The PilZ domain-containing protein from Nitrospirota posed a problem of mixed chemistry. Its binding site spread over loops, strands and a helix, with hydrocarbon side chains lying among amides, charges and exposed backbone. A partner had to cover nonpolar surface while compensating any polar groups it cut off from water.

The target sequence was: MMRPRQSRRFAVQLPAVYAVGNDRHGATILNLSAQGCAVTAERLPAAAAYVSLEVVLLNDMPPVAVELAAVRWVADHRCGLEFIRMAPAMSSRLKAFVDLLESTP

The starting design, a helical minibinder of 86 residues, was: NPYRDELKDWSAEELEQNLRRAQRLYRYNQGTKKRMLEEFKRLFKSGKRDRRELEREYERKLREYRNQFASLRQQMEITLELLREH

No binding was measured for this account, and every structure and outcome was computed. Each variant carried one substitution and was compared with the incumbent, the best design up to that point.

With Gln75Phe, predicted binding worsened sharply. In the binder's third helix, Gln75 had rested against the target's Gln13. Phenylalanine reached target Ala11 as well, but the pose shifted and binder Tyr3 lost its contacts with target Ala11 and Val12. The new ring may have competed for surface already occupied.

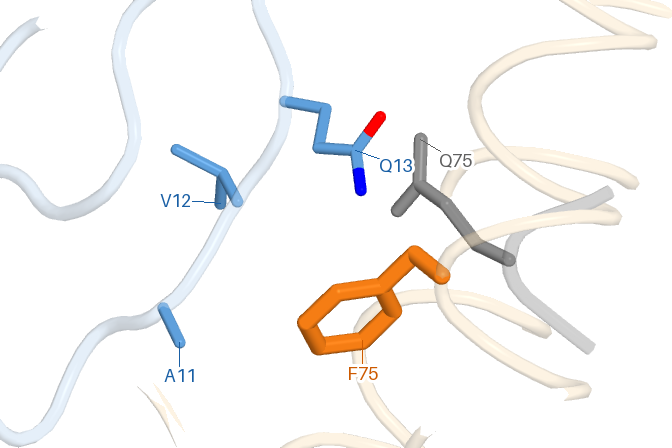
Gln75Phe is shown with the old side chain in gray, the new one in orange, and target Ala11, Val12 and Gln13 in blue. Throughout, dashed lines are the polar contacts of just the one model drawn; a bond that most other predictions lack is treated as absent in the text.

The Leu7Arg variant was predicted to engage the target far less strongly than the incumbent did. Leu7, in the binder's first helix, had only grazed target Ala11. The variant could not be placed reliably on the target, so no contacts were available to explain the loss.

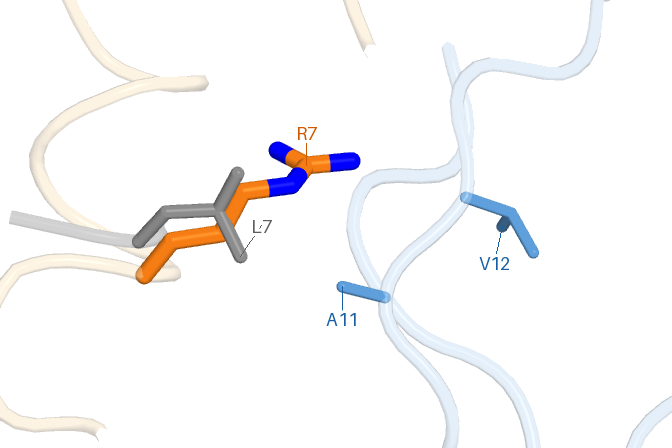
Leu7Arg is shown beside target Ala11 and Val12.

Grafting Tyr3Glu onto the incumbent greatly loosened its modelled grip. This first-helix tyrosine had lain across target Ala11, Val12 and Gln13, whereas glutamate touched Gln13 and Leu30. A carboxylate, costly to strip of water, was probably a poor replacement for a ring covering small nonpolar side chains.

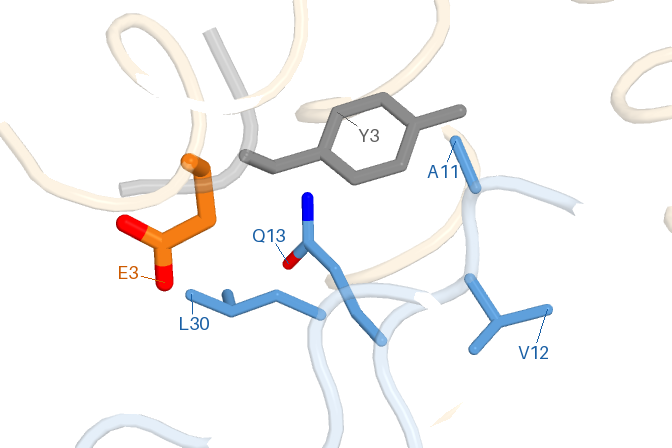
Tyr3Glu appears with target Ala11, Val12, Gln13 and Leu30.

Computed binding with Tyr3Met fell steeply. Methionine kept the contacts with target Val12 and Gln13 and added Leu30, but gave up Ala11. Hydrophobic character alone apparently could not replace the broad, flat face of tyrosine.

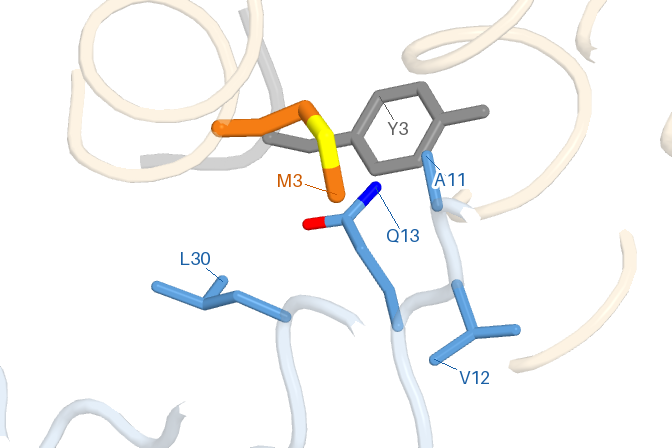
Tyr3Met appears with target Ala11, Val12, Gln13 and Leu30.

The Glu6Pro variant was expected to bind much less strongly than the incumbent. From the first helix, Glu6 had touched target Leu30, hydrogen-bonded to Asn31 and formed a salt bridge with Arg78. No dependable pose emerged for the variant. Proline could supply neither polar interaction and may also have distorted the helix.

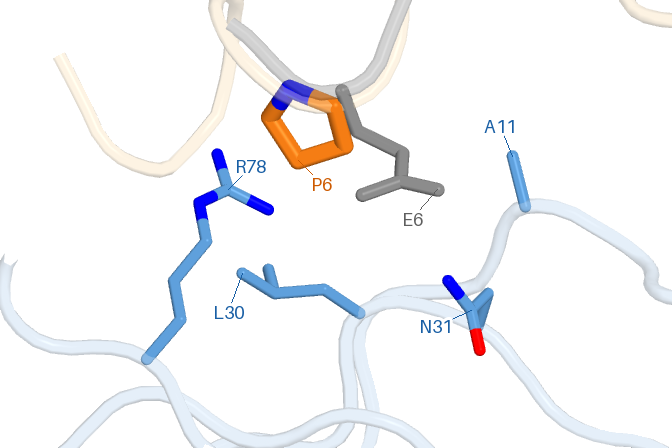
Glu6Pro is laid onto the earlier design's pose, near target Ala11, Leu30, Asn31 and Arg78.

Introducing Gln68Met loosened the incumbent's predicted grip. Gln68, in the third helix, had contacted target Leu58 and Asn59, with hydrogen bonds to Asn59 and the backbone of Leu57. Methionine retained only the packing against Asn59, which suggested that the position needed a polar group.

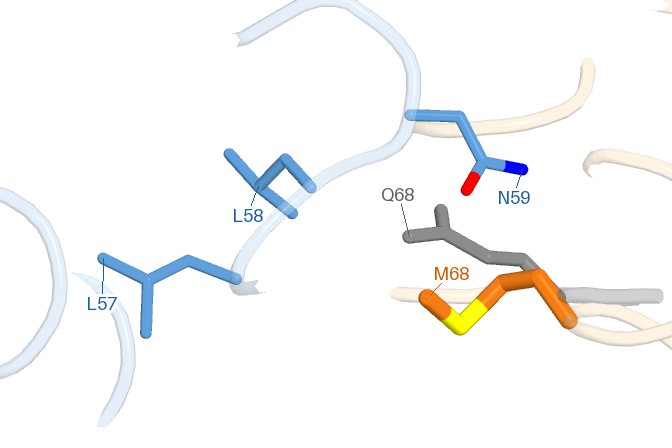
Gln68Met is drawn with target Leu57, Leu58 and Asn59.

Modelled binding with Pro2Val worsened greatly. At the start of the first helix, Pro2 had sat against target Leu30 and Thr40 while its backbone hydrogen-bonded to Arg78. Valine touched all three but lacked that bond. The rigid proline ring may have held the backbone in a suitable geometry.

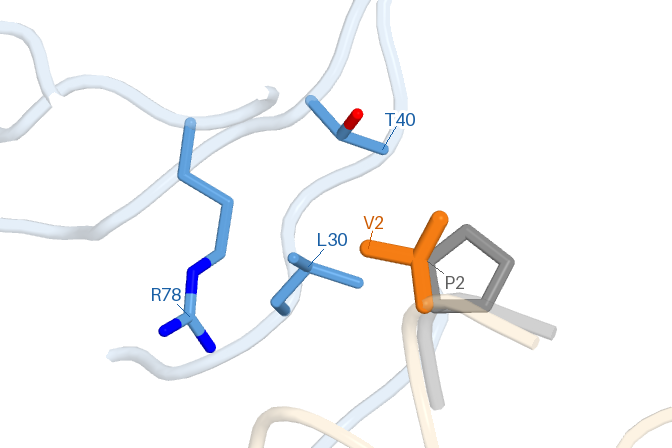
Pro2Val is drawn with target Leu30, Thr40 and Arg78.

The Gln68Thr variant was predicted to engage the target more strongly than the incumbent did, and took its place. Threonine gave up glutamine's contacts with target Leu57 and Leu58 but, unlike methionine, kept a hydrogen bond to Asn59. A short side chain plausibly made that bond at a smaller cost in lost flexibility. The gain came although binder Arg21 now lay near the like charge of target Arg8.

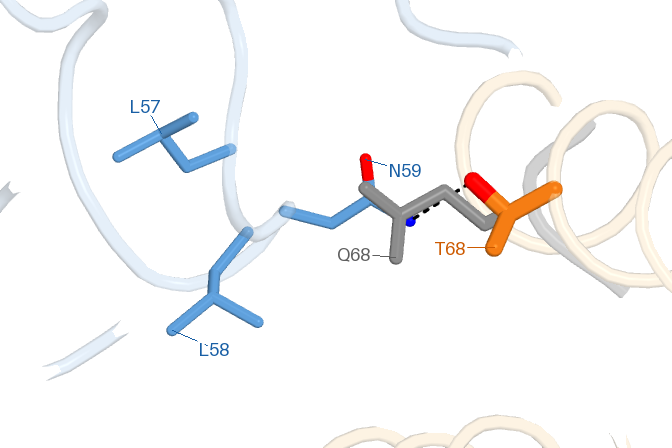
Gln68Thr is shown beside target Leu57, Leu58 and Asn59.

Grafting Leu25Ala onto the new incumbent severely weakened its computed hold. In the second helix, Leu25 had nestled against target Leu100 and Leu101, whereas alanine made no lasting contact. Trimming the side chain probably left this hydrophobic patch poorly covered.

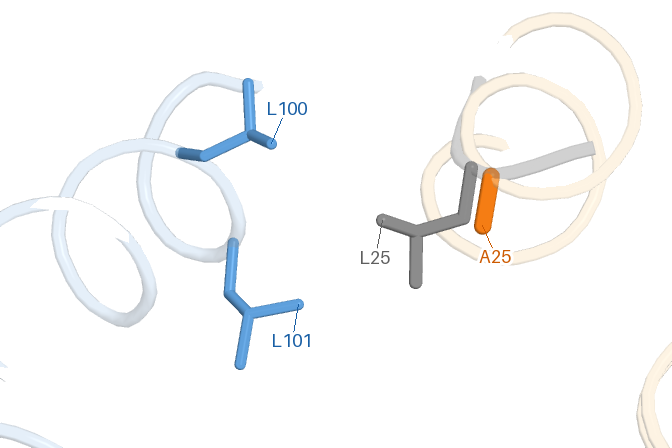
Leu25Ala is shown beside target Leu100 and Leu101.

Predicted binding with Tyr3His worsened. Histidine contacted target Gln13 and Leu30 and lost tyrosine's contacts with Ala11 and Val12. Like glutamate and methionine, the smaller, more polar ring failed to cover Ala11, a likely part of their shared disadvantage.

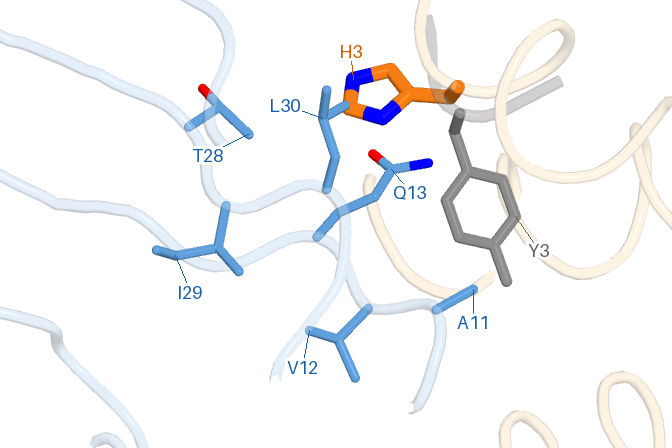
Tyr3His appears with target Ala11, Val12, Gln13, Thr28, Ile29 and Leu30.

In the model, the Glu6Asn variant engaged the target less strongly than the incumbent did. Asparagine preserved the hydrogen bond to target Asn31 and added one to the backbone of Leu30, but the salt bridge to Arg78 was gone. An extra neutral bond seemingly did not repay the loss of the charge pair.

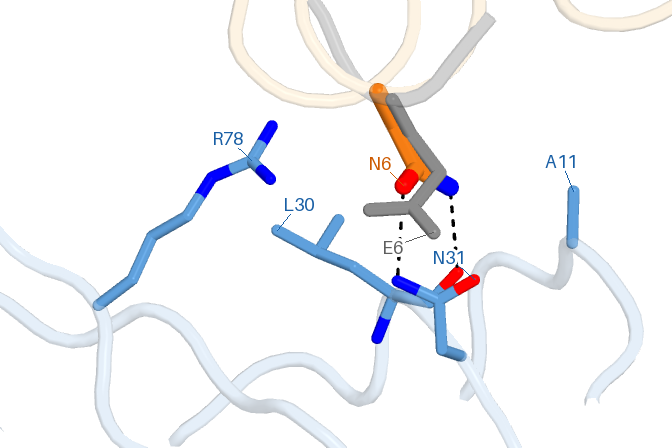
Glu6Asn appears with target Ala11, Leu30, Asn31 and Arg78.

Grafting Arg24Leu onto the incumbent improved its predicted grip, and the substitution was carried forward with Gln68Thr. From the second helix, arginine had hydrogen-bonded to the backbone of target Leu100 and Ser103. Leucine instead packed against Leu100, while binder Arg21 gained a contact with target Thr104. Burying nonpolar surface was probably worth more here than bonds from a flexible, well-hydrated side chain.

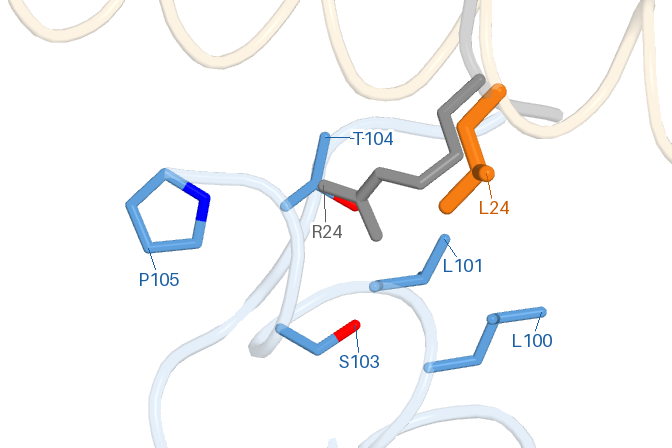
Arg24Leu is drawn with target Leu100, Leu101, Ser103, Thr104 and Pro105.

Computed binding with Asn29His improved, and this variant became the incumbent. Asn29, in the second helix, had scarcely reached target Asn59. Histidine lay against both Leu58 and Asn59 and hydrogen-bonded to the latter's backbone. Binder Tyr28 also regained packing and a hydrogen bond with target Asp60, and binder Arg20 its contact with target Pro105. The imidazole seemed to suit the target loop by offering a flat surface and a polar group together.

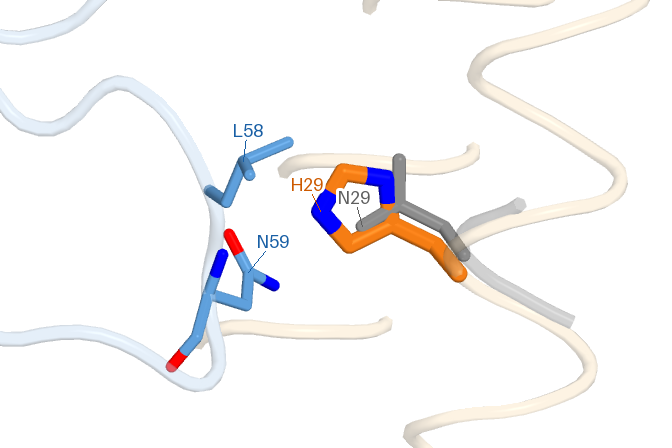
Asn29His is drawn with target Leu58 and Asn59.

The Asp5Gln variant was expected to engage the target about as strongly as the incumbent did, and was not adopted. Asp5, in the first helix, had formed a salt bridge with target Arg78, which glutamine merely brushed. That bridge may have been dispensable because binder Glu6 paired with the same arginine.

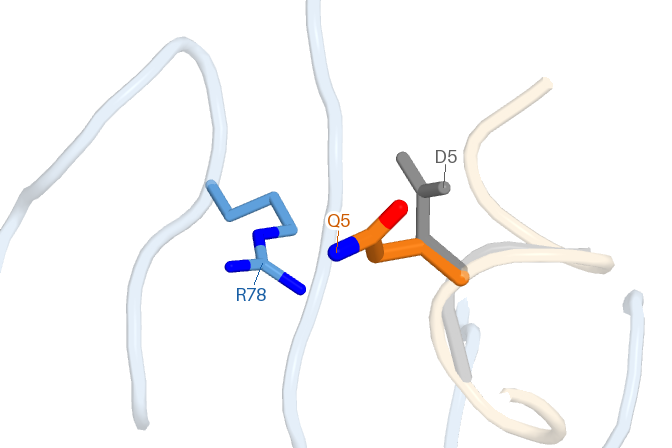
Asp5Gln is shown beside target Arg78.

Placing Leu7Tyr in the incumbent greatly loosened its modelled grip. Leu7 by then rested on target Ala11. Tyrosine kept that contact, reached Leu30 and hydrogen-bonded to the backbone of Val12 and Leu30. However, binder Pro2 lost target Leu30 and its bond to Arg78, and binder Tyr3 lost target Ala11. The larger side chain appeared to displace its neighbors from contacts worth more than those gained.

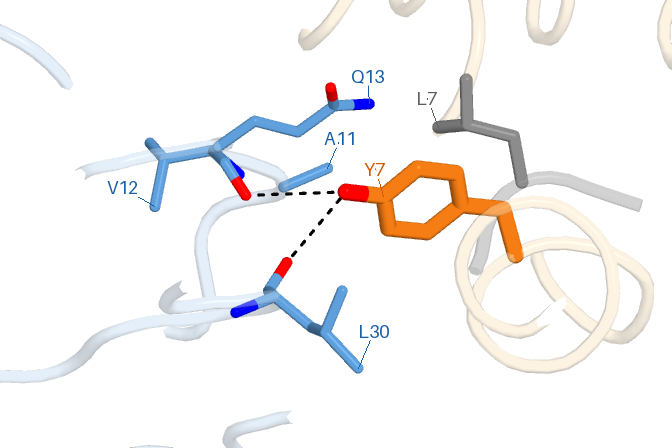
Leu7Tyr appears with target Ala11, Val12, Gln13 and Leu30.

Predicted binding with Arg20Trp held roughly level, and the incumbent stayed. In the second helix, Arg20 had touched target Pro105 and hydrogen-bonded to its backbone. Tryptophan lay against Thr104 and Pro105 without that bond, while binder Arg21 gained one to target Thr104. These exchanges at the end of the target chain seemed to cancel.

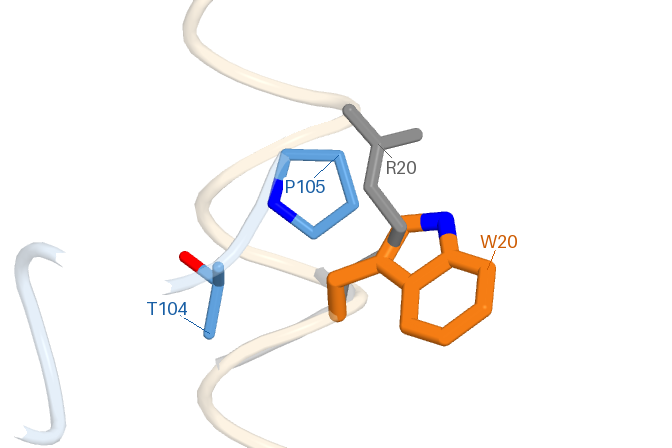
Arg20Trp is shown beside target Thr104 and Pro105.

The Tyr28Trp variant was predicted to engage the target far less strongly than the incumbent did. Tyr28, in the second helix, had contacted target Leu58 and Asp60 and hydrogen-bonded to the aspartate. Tryptophan instead bonded to the Leu58 backbone and touched Asn59 and Leu100. Binder Arg21 and His29 both lost their hydrogen bonds to the target backbone, so the bulkier ring probably disturbed the surrounding fit as well as forfeiting Asp60.

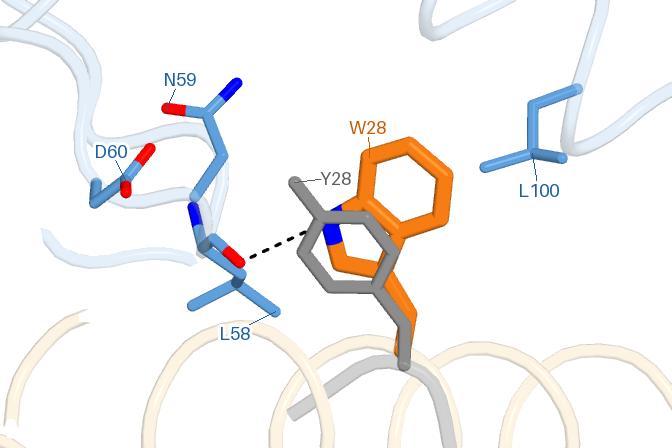
Tyr28Trp is drawn with target Leu58, Asn59, Asp60 and Leu100.

The best design overall combined Gln68Thr, Arg24Leu and Asn29His. It was predicted to bind far better than the starting design, and its interface was modelled with confidence.

Its sequence was: NPYRDELKDWSAEELEQNLRRAQLLYRYHQGTKKRMLEEFKRLFKSGKRDRRELEREYERKLREYRNTFASLRQQMEITLELLREH

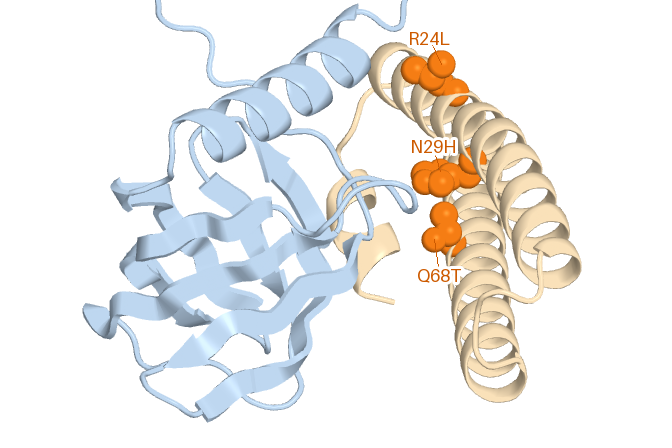
The whole final complex shows the target in pale blue and the binder in pale orange, with the side chains from Arg24Leu, Asn29His and Gln68Thr as orange spheres.

The predictions favored a binder that matched three parts of this target. Along the target's early loop and strands, they favored the binder's rigid Pro2 against Leu30, its broad Tyr3 across Ala11 to Gln13, and its acidic Glu6 for Asn31 and Arg78. On the target's helical Leu100 and Leu101, they favored aliphatic bulk, supplied by leucines at binder positions 24 and 25. At the target loop from Leu58 to Asp60, they favored side chains that combined a close fit with a hydrogen bond: tyrosine at binder position 28, histidine at 29 and a compact threonine at 68.

Binder positions 5 and 20 each tolerated the one alternative tried. Changes to avoid, as modelled, were replacing Pro2 or Tyr3, removing the charge at position 6, shortening 25 to alanine, giving up the hydrogen bond at 68, and putting larger side chains at 7, 28 or 75. Added contacts did not improve predicted binding when they came at the expense of those made by Pro2, Tyr3 or Tyr28.